# Interface substitutions in a nanobody designed against a bacterial cupin protein

An isoleucine on a β-strand offered a hydrophobic foothold at the binding site of the target, a bacterial (S)-ureidoglycine aminohydrolase cupin domain-containing protein. The binder was a 123-residue nanobody. All structures and outcomes were computed rather than measured.

Target sequence: MPEISIQKQCAGLTDLVNVESFGEPIGDLPLQTDNGFYSEGNMICGTWECDPGKLQLDLDVTEFCHLLEGHWKFVSESGQVSEVKAGDSWVFPRGWKGTAEVIEKVRKVYMMITD

Starting nanobody: DVQLVESGGGLVQPGGSLRLSCAASGFTSSIAMMGWFRQAPGKEREFIGAILISYGMKFYAVSEWGRFTISRDNSKNTLYLQMNSLRPEDTAVYYCAAGLKGRYRDPEDYDYWGQGTLVTVSS

Co-folded model of the target and the binder:
Amino acid sequence: MPEISIQKQCAGLTDLVNVESFGEPIGDLPLQTDNGFYSEGNMICGTWECDPGKLQLDLDVTEFCHLLEGHWKFVSESGQVSEVKAGDSWVFPRGWKGTAEVIEKVRKVYMMITD
Amino acid sequence: DVQLVESGGGLVQPGGSLRLSCAASGFTSSIAMMGWFRQAPGKEREFIGAILISYGMKFYAVSEWGRFTISRDNSKNTLYLQMNSLRPEDTAVYYCAAGLKGRYRDPEDYDYWGQGTLVTVSS
């Protein structure tokens, strides 16, 4: 019987662990931390944090995100600029390439689809 | 009937390297994650890292992850942990684990465990 998985109080979590960078650093590698609460089939969900810094991304997953805190700027390979702040939601489509710059430490909840 | 056997532990000097192996037998398509943990004397098991079997996504714990790298040989059902720049505080029993669900952080998330291999980092 499949059951509901809950991660409570995502904005207040204090037990995130370090996680491998989702991209190549441009400059210093920012500290990234994660707490996953759901990983079945092709879906992965959790809460993730990243200190200020800049990453080159080359994504092979679709990812829904909701930002709990911070300020993040994206510049696609084609030059499109996008910015998100606390309260915003967005989707990284599979195949997205570009840079992601954390301007103020970010915390997001996310759902990745890996196929 | 999944069985996990770690190997590659031993005595190494500070600054040295070791590569741990975890051979899996009885492996089925139901295994979603494989991971590495370690346990130093008097401490709880500490998550080191994991790999999602179906996708190859890798998760690493602790700030020293730049020293440790997880890889997998799919053809041999073997998980590896490459450990570089070893320090005395890395001394522990290292465990391989496999889970039926894709959760990776806590020991309770894993369904199968190896017997462990001792790594000692000492002058």
């Amino acid at each position: 019987m499949p059951e509901i998985s809950i991660q409570k109080q995502c904005a207040g979590l204090t037990d995130l662990v370090n996680v491998e960078s989702f991209g190549e650093p441009i400059g210093d590698l920012p500290l990234q931390t994660d707490n996953g609460f759901y990983s079945e089939g092709n879906m992965i969900c959790g809460t993730w944090e990243c200190d200020p810094g800049k990453l080159q991304l080359d994504l092979d997953v679709t990812e829904f995100c909701h930002l709990l805190e911070g300020h993040w700027k994206f510049v696609s390979e084609s030059g499109q600029v996008s910015e998100v702040k606390a309260g915003d939601s967005w989707v990284f489509p599979r195949g997205w390439k570009g840079t992601a710059e954390v301007i103020e430490k970010v915390r997001k909840v996310y759902m990745m689809i890996t196929d | 009937d999944v069985q996990l056997v770690e190997s590659g532990g031993g005595l190494v000097q500070p600054g040295g390297s070791l590569r741990l192996s975890c051979a899996a037998s009885g492996f089925t398509s139901s295994i979603a994650m494989m991971g590495w943990f370690r346990q130093a004397p008097g401490k709880e098991r500490e998550f080191i890292g994991a790999i999602l079997i179906s996708y190859g996504m890798k998760f690493y714990a602790v700030s020293e992850w730049g020293r440790f790298t997880i890889s997998r040989d799919n053809s041999k059902n073997t998980l590896y942990l490459q450990m570089n720049s070893l320090r005395p505080e890395d001394t522990a029993v290292y465990y391989c684990a496999a889970g039926l669900k894709g959760r990776y952080r806590d020991p309770e998330d894993y369904d199968y465990w190896g017997q462990g291999t001792l790594v000692t980092v000492s002058s």

Residues are numbered sequentially along each chain, not by an antibody scheme. Each mutant was compared with its parent, the best design at that point.

(1) Y55Q replaced CDR2 Tyr55, which hydrogen-bonded to target Asp60 and lay against Asp60, Val61 and Thr114. The predicted result was a loss in affinity, and the parent was kept. The mutant could not be placed reliably, but glutamine may have lacked the ring's packing surface.

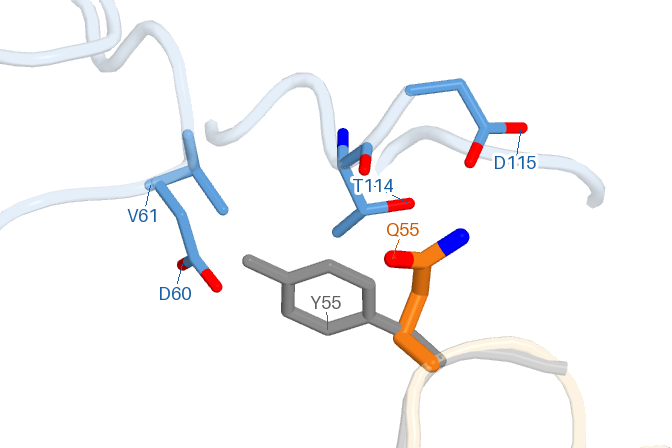
Y55Q laid onto the parent's pose near target Asp60, Val61 and Thr114, with the old side chain gray, the new one orange and target residues blue. Dashes in these pictures mark polar contacts in a single prediction; a bond that most other predictions lack is treated as absent in the text.

(2) Y55Q was paired with Y104L, replacing a CDR3 tyrosine that hydrogen-bonded to target Asp34 and the Gly36 backbone. There was reason to expect weaker binding, and both were dropped. No dependable pose emerged, and because Y55Q was already unfavorable, the effect of Y104L remained unclear.

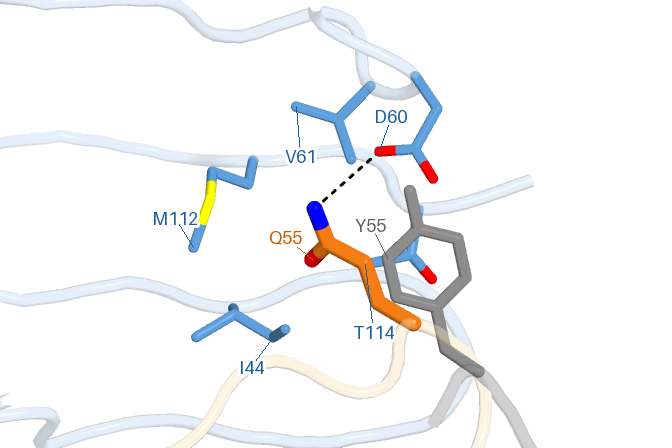
Y55Q in the double mutant, with target Ile44, Asp60, Val61, Met112 and Thr114.

(3) K101L replaced a CDR3 lysine that only grazed target Ser39 and Glu40. According to the prediction, this mutant bound worse than the parent, which was retained. Its placement was uncertain, and the lysine's faint contacts did not explain the loss.

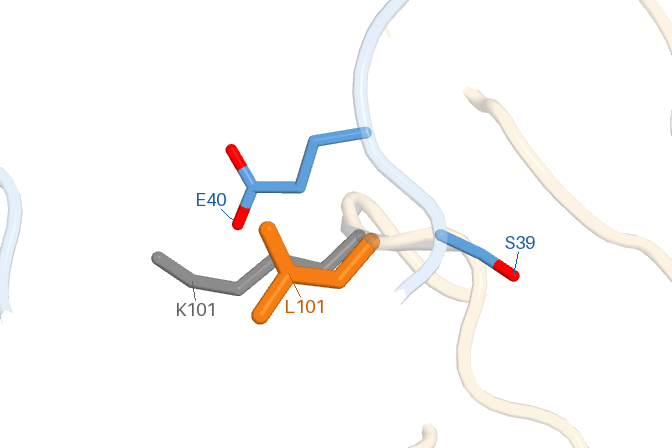
K101L laid onto the parent's pose, with target Ser39 and Glu40.

(4) R105L replaced CDR3 Arg105, which formed a salt bridge with target Asp15, hydrogen-bonded to its backbone and touched Val17. The computed outcome was a large gain in affinity, making this the new parent. Leucine rested against Asp15 and Val17, while binder Tyr104 reached target Asn35 and binder Met57 left target Met112. A shorter, uncharged side chain may have suited Val17 better, and exposed salt bridges often barely repay the cost of shedding water.

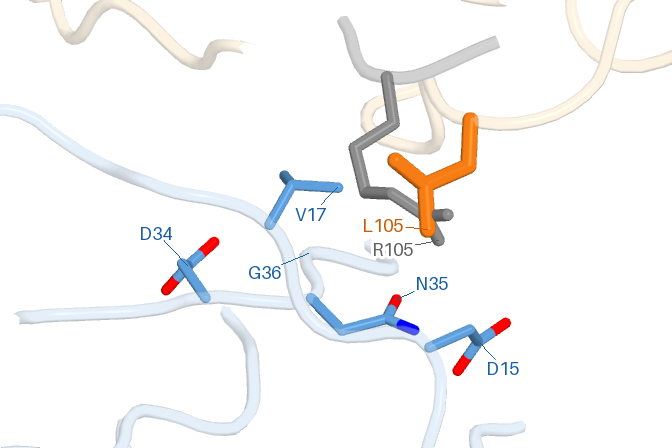
R105L with target Asp15, Val17 and Asn35.

(5) Y55F and R103K were made together. Tyr55 hydrogen-bonded to target Asp60 amid Ile44, Val61, Met112 and Thr114, while CDR3 Arg103 touched target Phe37 and bonded to the Ile6 backbone. Stronger binding was expected, and both were carried forward. Phe55 lost Asp60 but added target Asn42 and Met43, and Lys103 kept only Phe37. Binder Ala32, Ser54 and Met57 gained contacts with target Glu40, Gly41 and Met112, respectively. Removing the hydroxyl may have settled the ring into a largely nonpolar patch, although neither substitution was tested alone.

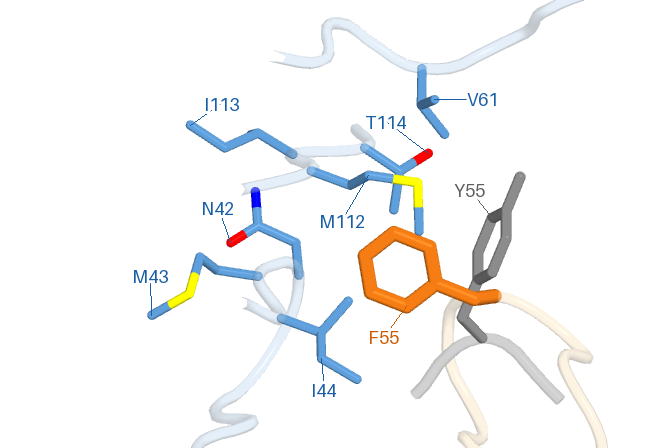
Y55F with target Asn42, Met43, Ile44, Val61 and Met112.

(6) L100Y replaced a CDR3 leucine in marginal contact with target Glu40. The mutant was predicted to bind much like the parent and was not adopted. Tyrosine merely brushed target Ser39, Glu40 and Gly41, suggesting a peripheral position, although binder Phe55 gained contact with target Ile113.

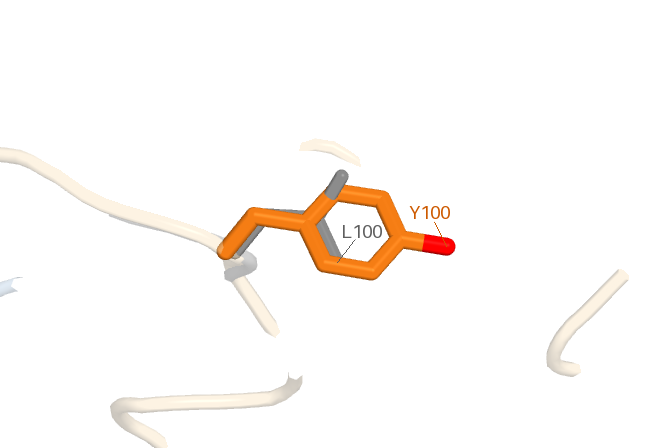
L100Y, with no target residue close enough to be drawn.

(7) L105T replaced the leucine lying against target Val17. The model indicated a gain in affinity, and this mutant became the parent. Threonine kept the same partner, so the contacts did not explain the gain. Its small, partly polar side chain may have been easier to accommodate than leucine or arginine.

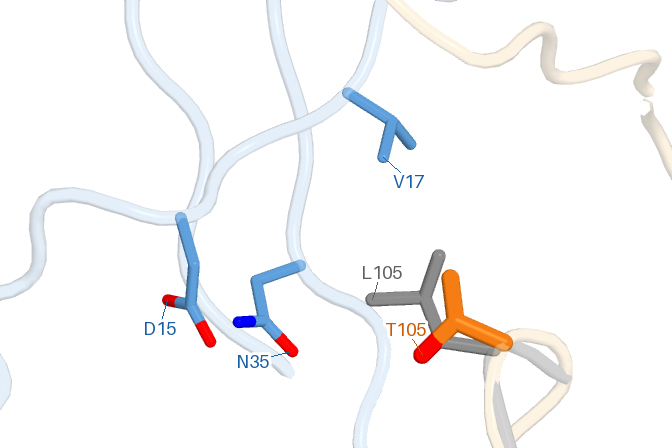
L105T with target Asp15, Val17 and Asn35.

(8) L52I altered the branching of a CDR2 residue that touched target Ile44. Binding was expected to be neither stronger nor weaker, and leucine stayed. Isoleucine preserved the contact, apparently as an adequate nonpolar substitute, although binder Thr105 lost touch with target Val17.

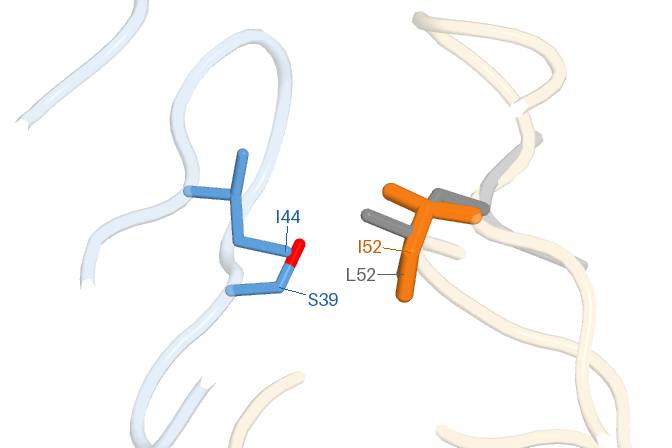
L52I with target Ser39 and Ile44.

(9) F59L removed a CDR2 ring that covered target Val17, Val19 and Asp34. In the prediction, the mutant bound about as well as the parent, which was kept. Leucine reached all three, suggesting that aromaticity was dispensable. Binder Met57 shifted from target Met112 to Val19 and Asp34, and binder Thr105 left Val17.

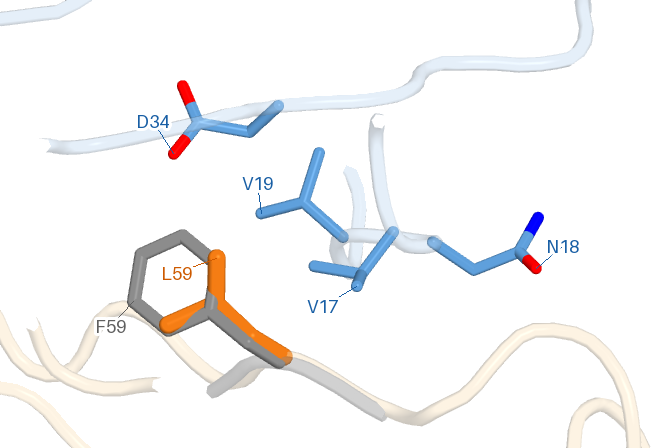
F59L with target Val17, Val19 and Asp34.

(10) G102L added a side chain to CDR3 Gly102, whose backbone hydrogen-bonded to that of target Ser39. The computed result was a large loss in affinity, and glycine was retained. Leucine pressed against target Gly36 through Ser39, and the backbone bond disappeared. Binder Ser54 switched from target Gly41 to Ser39, while binder Ala32 and Phe55 lost target Glu40 and Val61, respectively. The added bulk probably pushed the loop out of position.

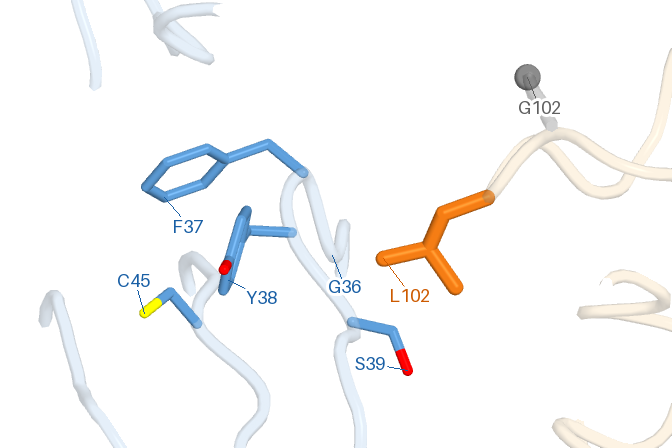
G102L with the parent laid onto the new pose, beside target Gly36, Phe37, Tyr38 and Ser39.

(11) M57I replaced a CDR2 methionine that touched target Phe22 and Met112. There was no reason to expect a real change in binding, so the parent stood. Isoleucine kept only Phe22, and binder Tyr60 lost a hydrogen bond to target Glu20, suggesting that neither lost contact was decisive.

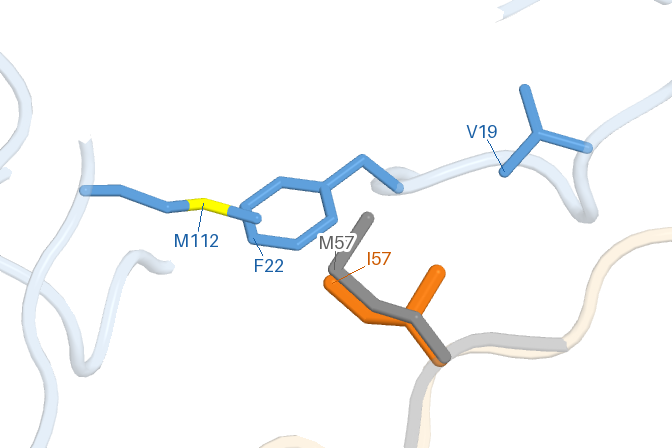
M57I with target Val19, Phe22 and Met112.

(12) Y104G removed the side chain of Tyr104, a residue that touched target Val17, Gly36 and Ile44 and hydrogen-bonded to the Asp34 side chain and the Asp34 and Gly36 backbones. The mutant was predicted to bind far worse than the parent and was discarded. No reliable pose was found. Glycine presumably sacrificed both packing and polar anchoring, and may have loosened the loop.

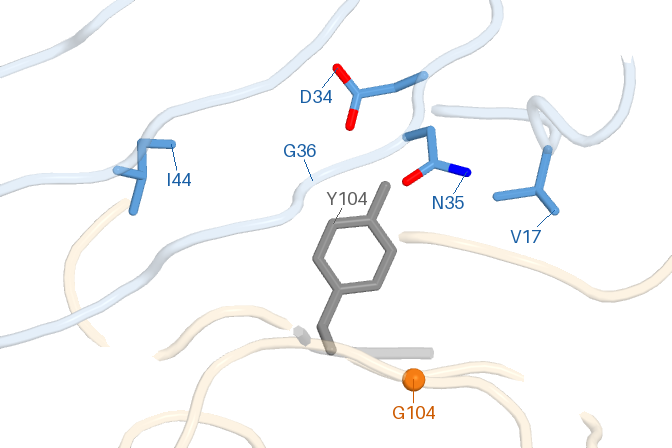
Y104G with target Val17, Asp34, Gly36 and Ile44.

(13) K101E was combined with G102L. In this parent, Lys101 lay against target Tyr38 and Glu40, and Gly102 paired with the target Ser39 backbone. Modelled affinity fell sharply, and neither was kept. Glu101 made no stable contact, while Leu102 met target Gly36 through Ser39 and Ile44 without the backbone bond. G102L alone had caused a large loss, so any cost of the charge reversal was unresolved.

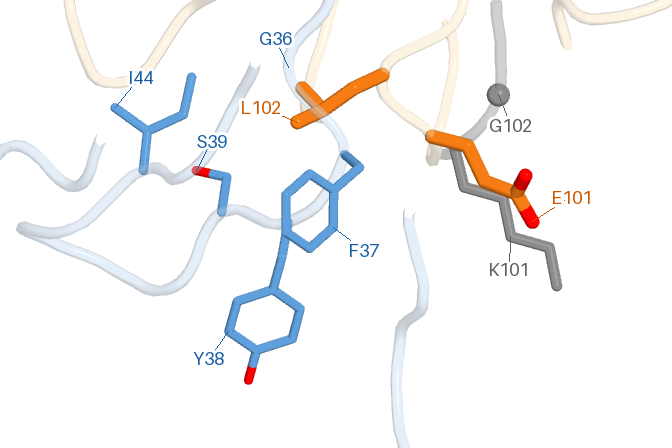
K101E and G102L with the parent laid onto the new pose, beside target Gly36 through Ser39 and Ile44.

(14) S54Y replaced a CDR2 serine hydrogen-bonded to the backbone of target Gly41. Binding was expected to stay about the same, and serine remained. Tyrosine leaned on target Gly41 and Asn42, and this packing may have offset the lost bond.

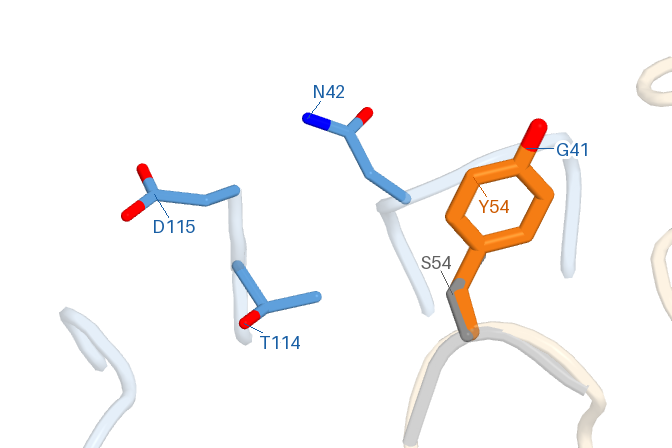
S54Y with target Gly41, Asn42 and Thr114.

(15) G102Y and Y104K replaced the glycine paired with target Ser39 and the tyrosine bonded to target Asp34 and Gly36. According to the prediction, the mutant bound far worse than the parent, and it was set aside. Tyr102 hydrogen-bonded to target Asp34 and Tyr110 and touched Gly36, Tyr38 and Ile44. Lys104 formed a salt bridge with target Asp34, bonded to Asn35 and touched Val17. These contacts apparently could not replace the backbone pairing and the original ring, though the two effects were not separable.

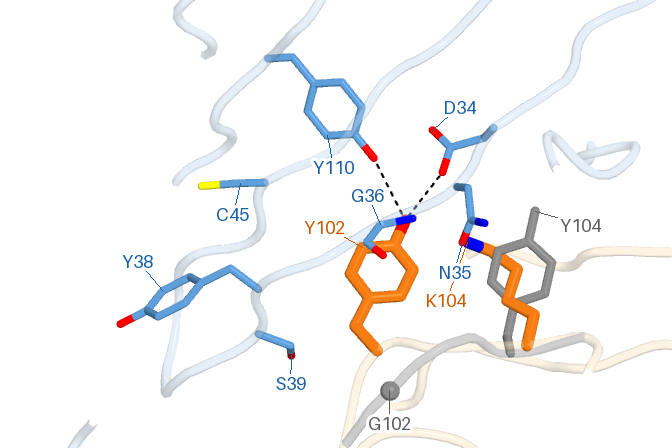
G102Y and Y104K with the parent laid onto the new pose, beside target Asp34, Asn35, Tyr38, Ser39 and Tyr110.

(16) L52M replaced the CDR2 leucine resting on target Ile44. The calculation pointed to a loss in affinity, and the parent was kept. Methionine still touched Ile44, but binder Met57 moved from target Phe22 to Ile44, binder Thr105 left target Val17, and binder Gly102 gained a hydrogen bond to target Ser39. Branched leucine or isoleucine may have held this region better than flexible methionine.

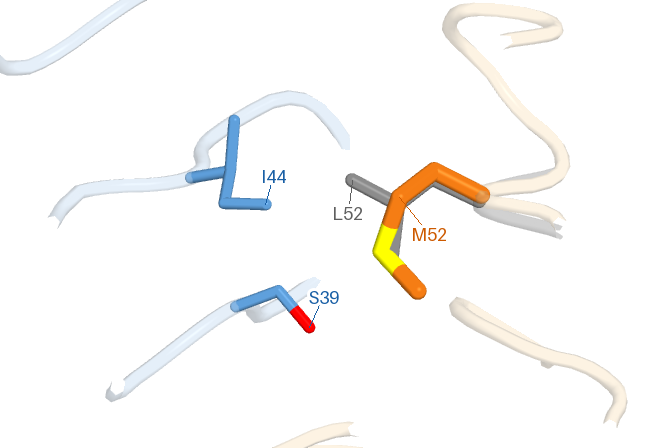
L52M with target Ser39 and Ile44.

The best design overall was mutant 7, which carried Y55F, R103K and R105T relative to the start and was predicted to bind far better.

Final nanobody: DVQLVESGGGLVQPGGSLRLSCAASGFTSSIAMMGWFRQAPGKEREFIGAILISFGMKFYAVSEWGRFTISRDNSKNTLYLQMNSLRPEDTAVYYCAAGLKGKYTDPEDYDYWGQGTLVTVSS

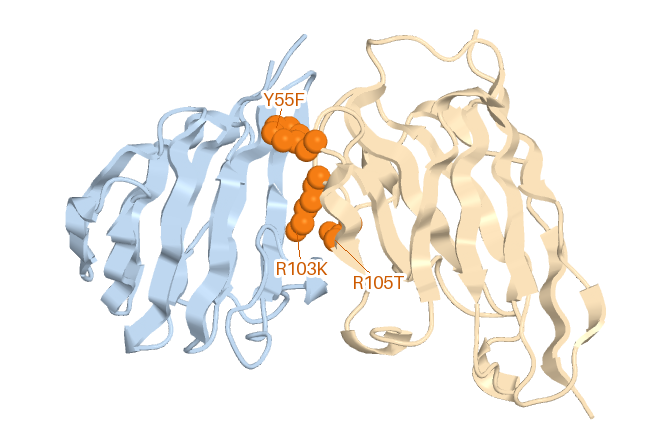
The final complex, with the target pale blue, the binder pale orange and side chains that differ from the start as orange spheres.

The predictions favored a CDR3 fitted closely to the target strand from Asp34 to Glu40, with binder Gly102 allowing backbone pairing and Tyr104 supplying both a ring and hydrogen bonds. They preferred lysine to leucine at binder position 101, and small, uncharged threonine at 105, beside target Val17. In CDR2, they favored a branched aliphatic residue at 52 against target Ile44, and an aromatic ring at 55 in the patch around target Met43, Val61 and Met112, best as phenylalanine accompanied by binder Lys103. Binder Lys58 and Tyr60, never varied, added backbone pairing with target Glu20 and Asn18. Binder positions 54, 57, 59 and 100 each tolerated the one alternative tried. The predictions argued against bulk at 102, removal of the tyrosine at 104, glutamine at 55, methionine at 52 and, despite its salt bridge, arginine at 105.